The starting design is a nanobody that rests its third binding loop, CDR3, against helices of the flagellar biosynthesis regulatory protein FlaF. All structures and binding effects described here come from computation rather than measurement.

FlaF target: MYQFSYAEIMEDGVADAKDRERQALTRSIELLTLARQEEGYTRQAIEALFYTRRVWIRLIEDLKQPENQLDAELRANLISIAIWILKECDRIRKRQSTNFQGIIDVTTIIRDGLK

Starting nanobody: EVQLLESGGGLVQAGDSLRLSCAASGRTSSTYNMGWFRQAPGKEREFVAAINLVSGKTYYADSVKGRFTISRDNAKNTVYLQMNSLKPEDTAIYYCAAGDANVNNEEIIKHFFDYWGQGTQVTVSS

Backbone model:
């Protein structure tokens, strides 16, 4: 019978949280990819942008937790990237940008760095 | 808000060199990236070069590596693009750009530009 120690349970919980974050980032990429293929300001674009904003806001909240174990410089860089994502989503919503590909590219790199 | 002022464009012959300058003014305290993009007639705007103002790391499009050099004046928020061995294919409007995100990644830095200058024409005749 395999028994989990407290350390193993916490390690599994952290791994599950990172997997959920990667899945959320993947879903954002999927929605943005579909929205990119549409012309104009569509319902798909609105949904993709709202979902993407919620994912990145959640990431900022996690990065700001006092308990966050990531290196301080890495956390600051990720927060500045997240802020750019939120601003770019707003520019697209306001029809001041069509840069879905930029958000997709950045989100992909960040997702792939969460292991 | 950041304002960007380009200078140094012009008409040159193939093989010549040219140096572009871009001065940033306004609220520059949060600006981490500066760079250059170009747009030839009938083409999409394309990335040329970037520098992270904090780390000093530089990034180049493959088409200009070895010929172009981006540099900065730390005291003045000015960046330069030294363009050597110019080709007719380098003919374009060159835009200075700046961005607020602190990015040190070659694959994605091109996406982190929020502010744009009016552009300066570079024409390379054969």
């Amino acid at each position: 019978m395999y028994q989990f120690s407290y350390a193993e349970i916490m390690e599994d919980g952290v791994a599950d949280a990172k997997d959920r974050e990667r899945q959320a980032l993947t879903r954002s990429i999927e929605l943005l990819t579909l929205a990119r293929q549409e012309e104009g300001y569509t319902r798909q674009a609105i949904e993709a942008l709202f979902y993407t904003r919620r994912v990145w806001i959640r990431l900022i909240e996690d990065l700001k937790q006092p308990e966050n174990q990531l290196d301080a410089e890495l956390r600051a860089n990720l927060i500045s990237i997240a802020i750019w994502i939120l601003k770019e989503c707003d520019r697209i919503r306001k029809r001041q940008s069509t840069n879905f590909q930029g958000i997709i590219d950045v989100t992909t790199i960040i997702r792939d760095g969460l292991k | 808000e950041v304002q960007l002022l380009e200078s140094g464009g012009g008409l040159v012959q193939a093989g010549d060199s040219l140096r572009l300058s871009c001065a940033a003014s306004g609220r520059t305290s949060s600006t981490y990236n500066m760079g250059w993009f170009r747009q030839a007639p009938g083409k999409e705007r394309e990335f040329v070069a970037a520098i992270n103002l904090v780390s000093g790391k530089t990034y180049y499009a493959d088409s200009v590596k070895g010929r172009f050099t981006i540099s900065r004046d730390n005291a003045k928020n000015t960046v330069y693009l030294q363009m050597n061995s110019l080709k007719p294919e380098d003919t374009a409007i060159y835009y200075c750009a700046a961005g607020d995100a602190n990015v040190n990644n070659e694959e994605i830095i091109k996406h982190f530009f929020d502010y744009w200058g009016q552009g300066t024409q570079v024409t390379v005749s054969s």

Numbering runs sequentially along each chain, without an antibody scheme. The binder's Phe112 lies against FlaF's Ile81, Trp84 and Val106, while its Glu107, Ile108 and His111 cover the stretch from FlaF's Gly102 to Ile109. The binder's Asn102 hydrogen-bonds to FlaF's Asn77 and Ser80, and its Asp114 forms a salt bridge with FlaF's Arg91.

Each step is compared with the working design, the best so far. All swaps are in the binder, in CDR3 unless noted.

## Step 1: positions 54 and 112

Val54, in CDR2, has no lasting contact, while Phe112 touches FlaF's Ile81, Trp84 and Val106. True or false: Val54Gly + Phe112Ile strengthens predicted binding?

True, by a large margin, and both swaps are kept. Ile112 packs against FlaF's Trp84 alone, and Gly54 makes no steady contact. The binder's Ala101 gains FlaF's Ser80 and its Asp114 gains Lys87, though hydrogen bonds to FlaF's Asp105 and Trp84 disappear. A smaller side chain may let the loop settle differently, but neither swap is tested alone.

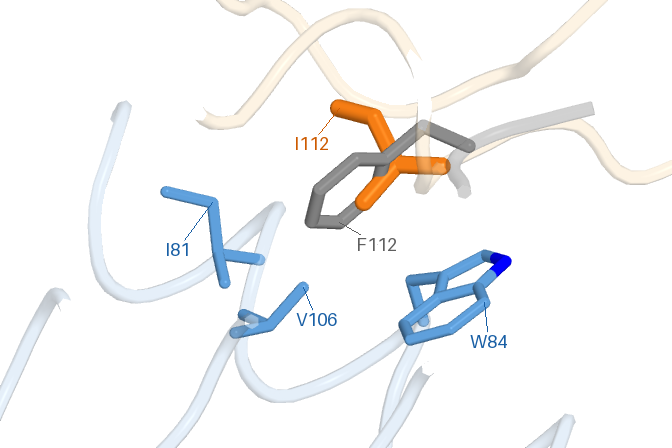
Phe112Ile beside FlaF's Ile81, Trp84 and Val106, with the old side chain gray, the new one orange and target residues blue. The close-ups each come from a single predicted structure, whose polar contacts are dashed; some don't hold up in repeat predictions, and the text doesn't count them.

## Step 2: positions 100, 104 and 105

Asp100 pairs with FlaF's Lys87, while Asn104 and Asn105 graze its Tyr2 and Gln3. With Asp100Ser + Asn104Met + Asn105Tyr, would predicted binding get stronger?

No, it would weaken sharply. Met104 meets FlaF's Asn77 and Tyr105 brushes its Leu74, but Lys87 loses its salt bridges to the binder's positions 100 and 114. That lost charge pairing may outweigh the new packing.

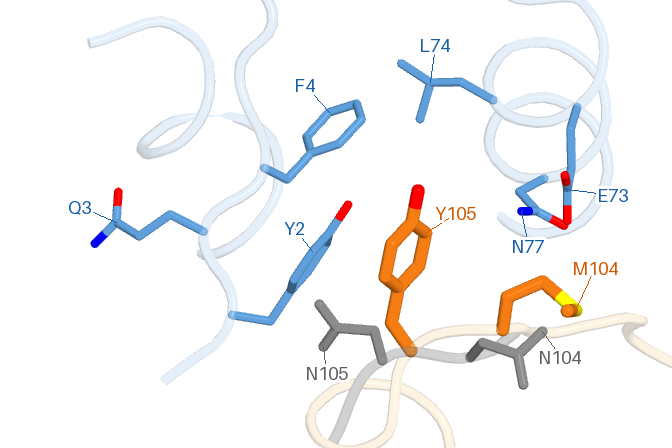
Asn104Met + Asn105Tyr near FlaF's Tyr2, Gln3, Leu74 and Asn77.

## Step 3: positions 105 and 112

Asn105 skims FlaF's Gln3, and Ile112 rests on its Trp84. Judging Asn105Leu + Ile112Leu, does predicted binding drop?

Yes, steeply. Leu112 still meets Trp84 and Leu105 grazes FlaF's Asn77 and Ile81, but the pose shifts and the binder's Ala101 leaves Ser80. Leucine and isoleucine branch differently, so shape may matter at either position.

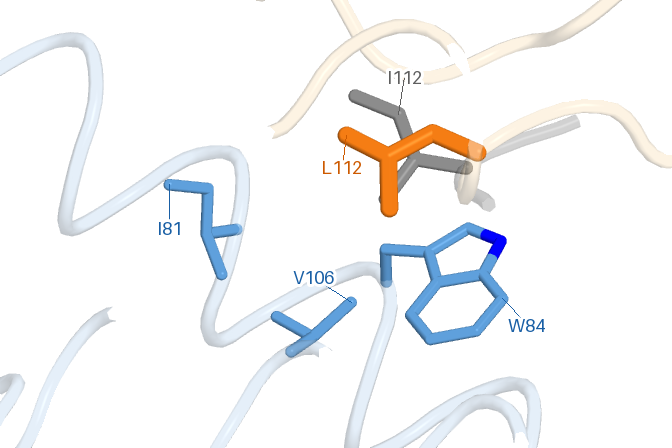
Ile112Leu with FlaF's Ile81, Trp84 and Val106.

## Step 4: position 101

Ala101 sits against FlaF's Ser80. Does Ala101Thr help or hurt predicted binding?

It hurts. Thr101 keeps that contact, but the neighboring Asn102 loses its backbone hydrogen bond to Ser80. Branching close to the backbone may nudge the loop out of place.

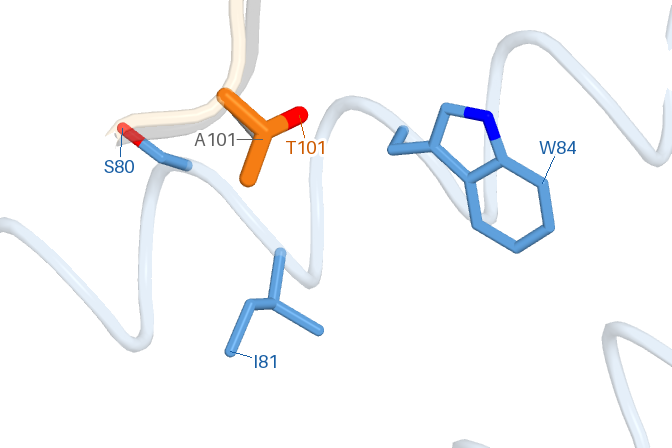
Ala101Thr beside FlaF's Ser80, Ile81 and Trp84.

## Step 5: positions 112 to 114

Ile112 packs against FlaF's Trp84, Phe113 makes a backbone hydrogen bond to it, and Asp114 pairs with FlaF's Lys87 and Arg91. True or false: Ile112Trp + Phe113Val + Asp114Tyr improves predicted binding?

False; it gets much weaker, and no reliable pose emerges. Tyrosine cannot replace the negative charge, and tryptophan may crowd the site.

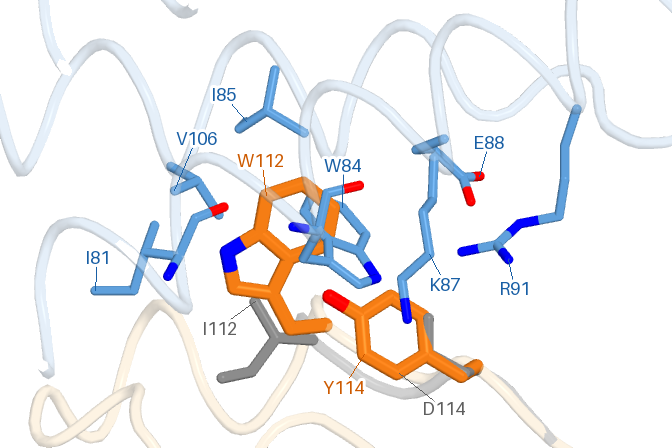
Ile112Trp + Asp114Tyr overlaid on the earlier pose, near FlaF's Trp84, Lys87 and Arg91.

## Step 6: positions 59 and 108

Tyr59, in CDR2, has no regular contact, while Ile108 lies against FlaF's Phe4, Ile81 and Ile109. Would Tyr59Ser + Ile108Gly be expected to bind more strongly?

No, far more weakly, with its placement uncertain. Glycine leaves nothing to fill that hydrophobic patch and loosens the backbone, though Tyr59Ser may contribute too.

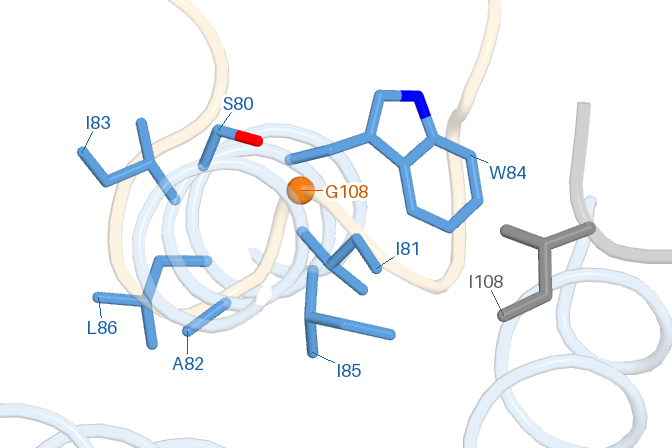
Ile108Gly superimposed on the earlier pose, with FlaF's Ser80, Ile81 and Trp84.

## Step 7: positions 57 and 101

Lys57, in CDR2, holds no steady contact, and Ala101 touches FlaF's Ser80. With Lys57Leu + Ala101Leu, does predicted binding fall?

Yes, a long way. The model cannot place the binder confidently, so contacts offer no explanation.

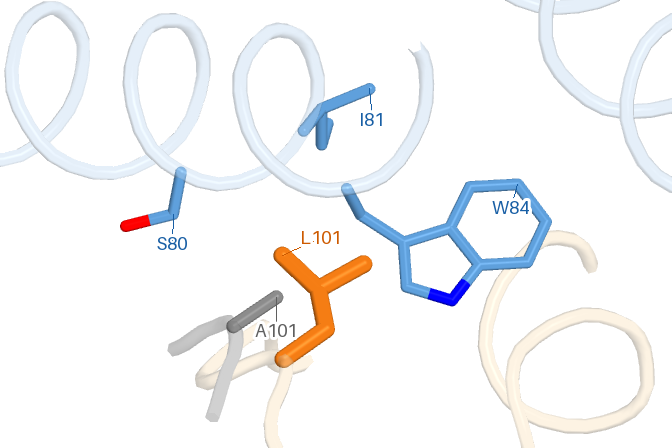
Ala101Leu near FlaF's Ser80, Ile81 and Trp84.

## Step 8: positions 100 and 112

Asp100 bridges to FlaF's Lys87, and Ile112 leans on its Trp84. Does Asp100Trp + Ile112Gln help or hurt?

It hurts predicted binding badly and leaves no dependable pose. Removing a charge partner and making a hydrophobic contact polar could each be responsible.

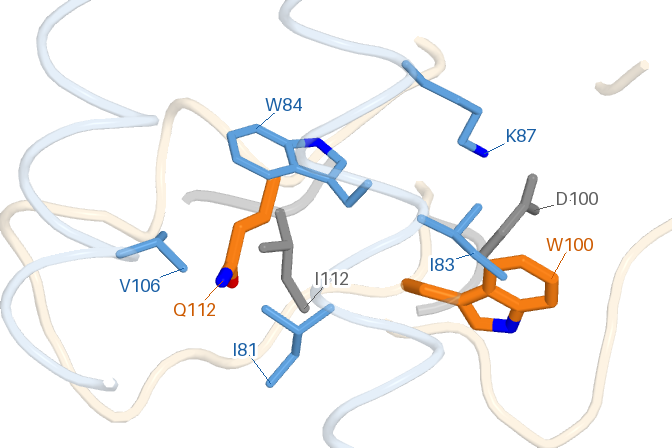
Asp100Trp + Ile112Gln laid over the earlier pose, with FlaF's Ile81, Trp84 and Lys87.

## Step 9: position 108

Ile108 contacts FlaF's Phe4, Ile81 and Ile109. True or false: Ile108Phe tightens predicted binding?

False; it weakens. Phe108 packs against FlaF's Ile81, Val106, Ile109 and Ile110, so the patch is still covered. A flat, rigid ring may fit it less well than a branched aliphatic chain.

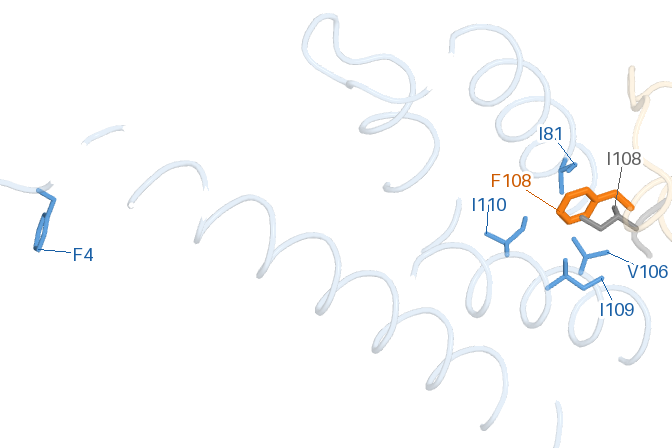
Ile108Phe among FlaF's Phe4, Ile81, Val106, Ile109 and Ile110.

## Step 10: position 111

His111 rests on FlaF's Asp105 and Val106. If the binder carried His111Tyr, would predicted binding get stronger?

Yes, and Tyr111 joins the working design. It keeps both contacts, adds FlaF's Gly102 and hydrogen-bonds to Asp105. The longer aromatic side chain probably covers more of the helix while offering a hydroxyl to the acid.

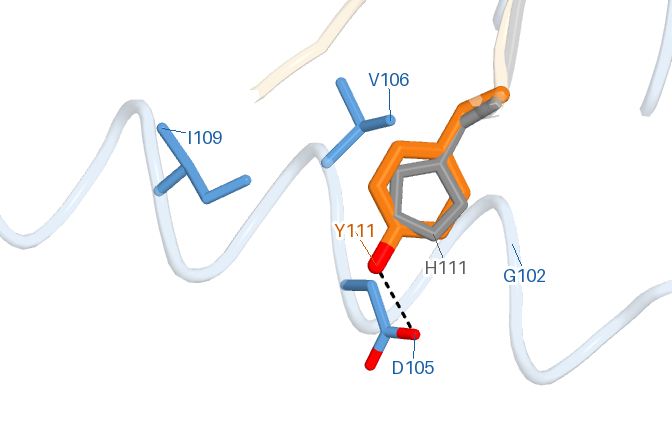
His111Tyr beside FlaF's Gly102, Asp105 and Val106.

## Step 11: positions 101, 107 and 113

Ala101 touches FlaF's Ser80, Glu107 grazes its Ile109, and Phe113's backbone bonds to its Trp84. Does predicted binding drop with Ala101His + Glu107Gln + Phe113Val?

No, it climbs, and all three carry forward. His101 packs against FlaF's Ile83 and Trp84, while Gln107 and Val113 keep their predecessors' contacts. The binder's Ile108 gains FlaF's Val106 and Ile110, although Asn102 loses its backbone bond to Ser80. Histidine's new packing is a plausible cause, but it is not isolated.

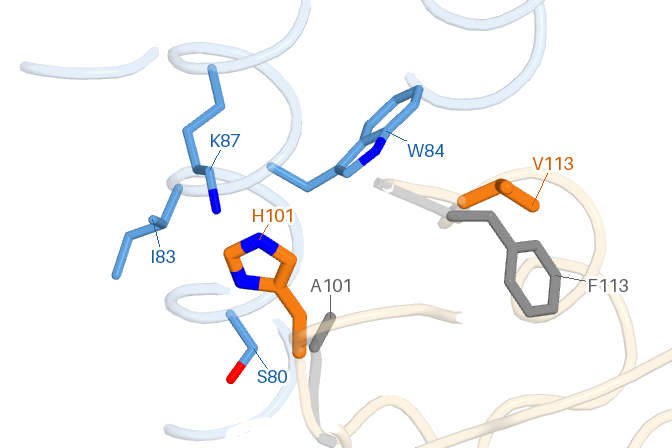
Ala101His + Phe113Val with FlaF's Ser80, Ile83, Trp84 and Lys87.

## Step 12: positions 100, 105 and 108

Asp100 now only brushes FlaF's Lys87, Asn105 skims its Asn77, and Ile108 fills the patch around its Ile81 and Val106. Does Asp100Glu + Asn105Ile + Ile108Phe help or hurt?

Predicted binding suffers greatly, and the pose becomes uncertain. Ile108Phe was unfavorable alone, so it may account for part of the loss.

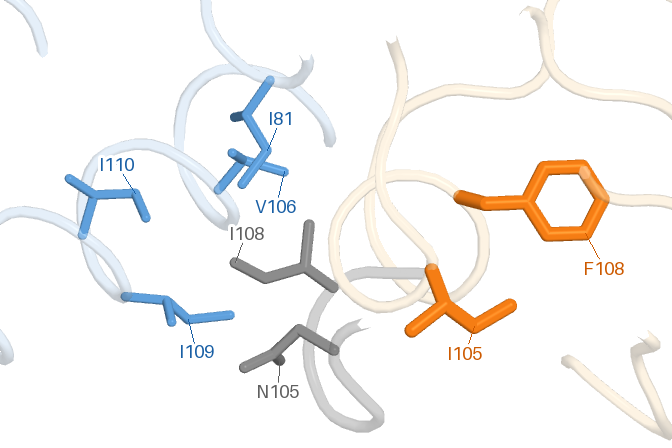
Ile108Phe + Asn105Ile overlaid on the earlier pose, near FlaF's Ile81, Val106, Ile109 and Ile110.

## Step 13: positions 57, 105 and 109

The binder's Lys57 and Ile109 have no lasting contacts, and its Asn105 grazes FlaF's Asn77. True or false: Lys57Arg + Asn105Ile + Ile109Val strengthens predicted binding?

True, and the working design takes all three. Ile105 packs against Asn77, and the binder's Val103 now meets FlaF's Ser80. Arg57 and Val109 make no steady contact, so snugger packing around position 105 is a likely but unproven explanation.

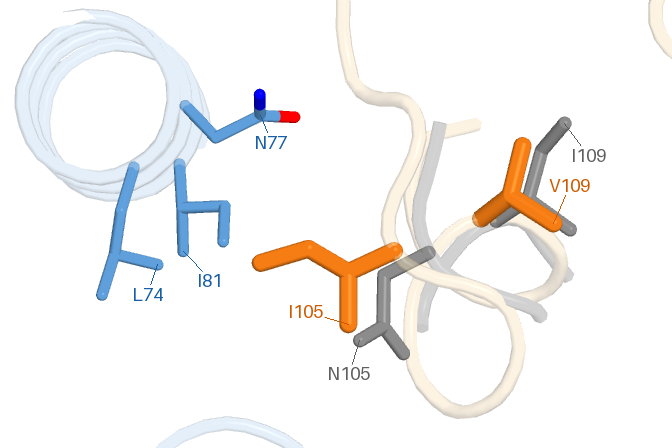
Asn105Ile + Ile109Val near FlaF's Leu74, Asn77 and Ile81.

## Step 14: positions 100, 104 and 107

Asp100 lightly touches FlaF's Lys87, Asn104 has a backbone hydrogen bond to its Asn77, and Gln107 skims its Ile109. Would Asp100Glu + Asn104Asp + Gln107Thr raise predicted affinity?

No, it would fall sharply. Glu100 forms a salt bridge with Lys87, and the other two contacts persist, so the contacts do not explain the loss.

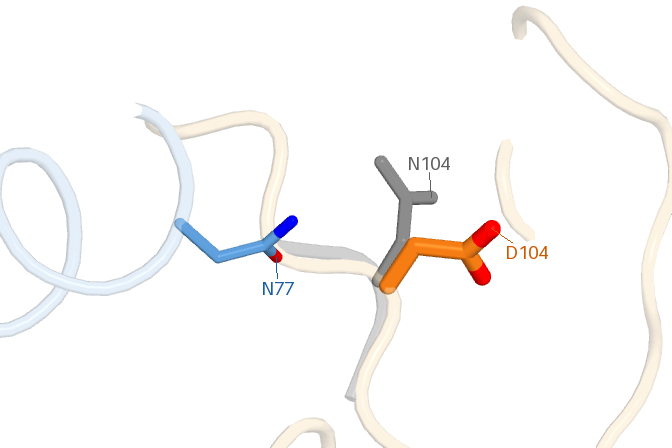
Asn104Asp beside FlaF's Asn77.

## Step 15: position 105

Ile105 sits against FlaF's Asn77. Judging Ile105Arg, does predicted binding drop?

Yes, it drops. Arg105 only grazes Asn77, the binder's Val103 leaves Ser80, and its Ile108 loses FlaF's Val106 and Ile110. This suggests that isoleucine steadies the neighboring loop in a way that long, charged arginine cannot.

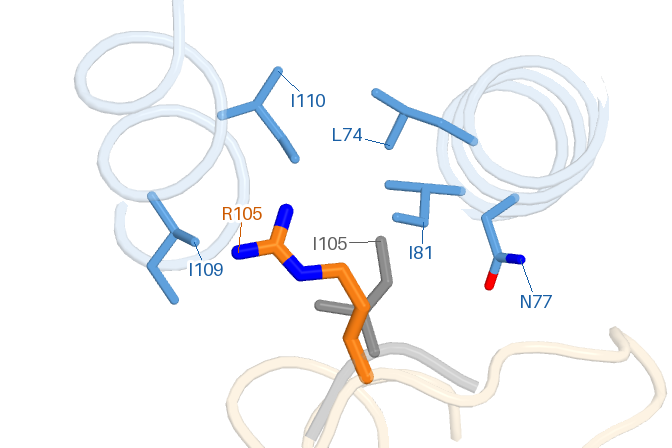
Ile105Arg with FlaF's Leu74, Asn77, Ile81, Ile109 and Ile110.

## Step 16: positions 101 and 111

His101 packs against FlaF's Ile83, Trp84 and Lys87, and Tyr111 against its Asp105 and Val106. Does His101Ile + Tyr111Val help or hurt predicted binding?

It hurts severely, with no trustworthy pose. Both rings give way to side chains branched near the backbone, which may not reach the same surfaces.

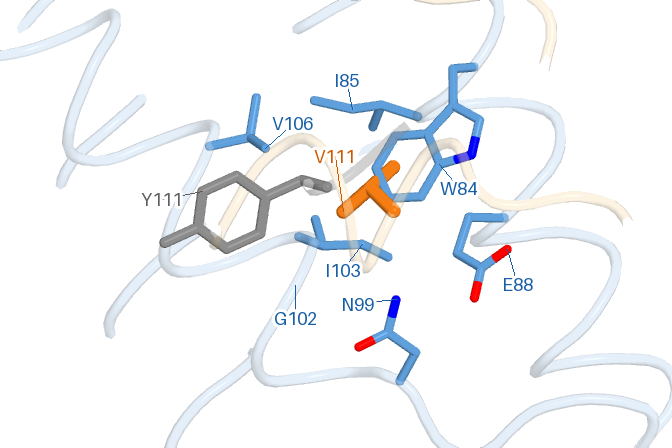
Tyr111Val superimposed on the earlier pose, near FlaF's Trp84, Gly102 and Val106.

## Step 17: positions 111 and 113

Tyr111 covers FlaF's Asp105 and Val106, and Val113's backbone bonds to its Trp84. True or false: Tyr111Pro + Val113Ile improves predicted binding?

False; it becomes far weaker, and the binder's position is unresolved. Proline removes the aromatic ring and constrains the backbone, making it the likelier cause.

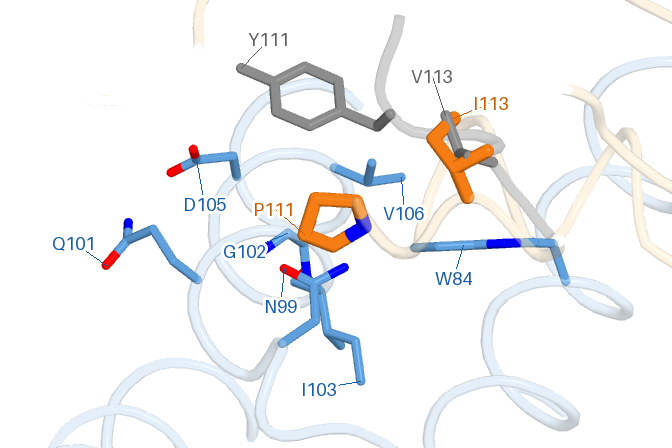
Tyr111Pro + Val113Ile laid over the earlier pose, with FlaF's Trp84, Asp105 and Val106.

## What FlaF wants from a binder

The best design comes from step 13, with a confidently modelled interface and far better predicted binding than the start. It carries Val54Gly + Lys57Arg + Ala101His + Asn105Ile + Glu107Gln + Ile109Val + His111Tyr + Phe112Ile + Phe113Val.

Final nanobody: EVQLLESGGGLVQAGDSLRLSCAASGRTSSTYNMGWFRQAPGKEREFVAAINLGSGRTYYADSVKGRFTISRDNAKNTVYLQMNSLKPEDTAIYYCAAGDHNVNIEQIVKYIVDYWGQGTQVTVSS

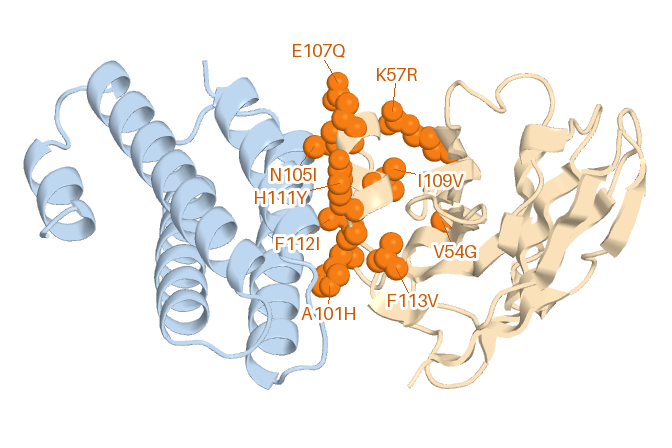
The whole final complex, with FlaF pale blue, the binder pale orange and side chains that differ from the start as orange spheres.

The predictions favor a CDR3 with compact, branched hydrophobic side chains: Ile108 in FlaF's Ile81, Val106, Ile109 and Ile110 patch, Ile112 on its Trp84, Ile105 on its Asn77, and Val103 on its Ser80 and Ile81. Rings suit two other binder positions, with Tyr111 over FlaF's Asp105 and Val106, and His101 against its Ile83, Trp84 and Lys87. The binder's Asp114 supplies a negative charge for FlaF's Lys87 and Arg91, while backbone hydrogen bonds tie Asn104 to FlaF's Asn77 and Val113 to its Trp84.

Single swaps argue against threonine at binder position 101, arginine at 105 and phenylalanine at 108. With less certainty, because other swaps came along, the predictions also favor keeping Asp100 and Asp114, and avoiding glycine at 108, valine or proline at 111, and leucine, tryptophan or glutamine at 112.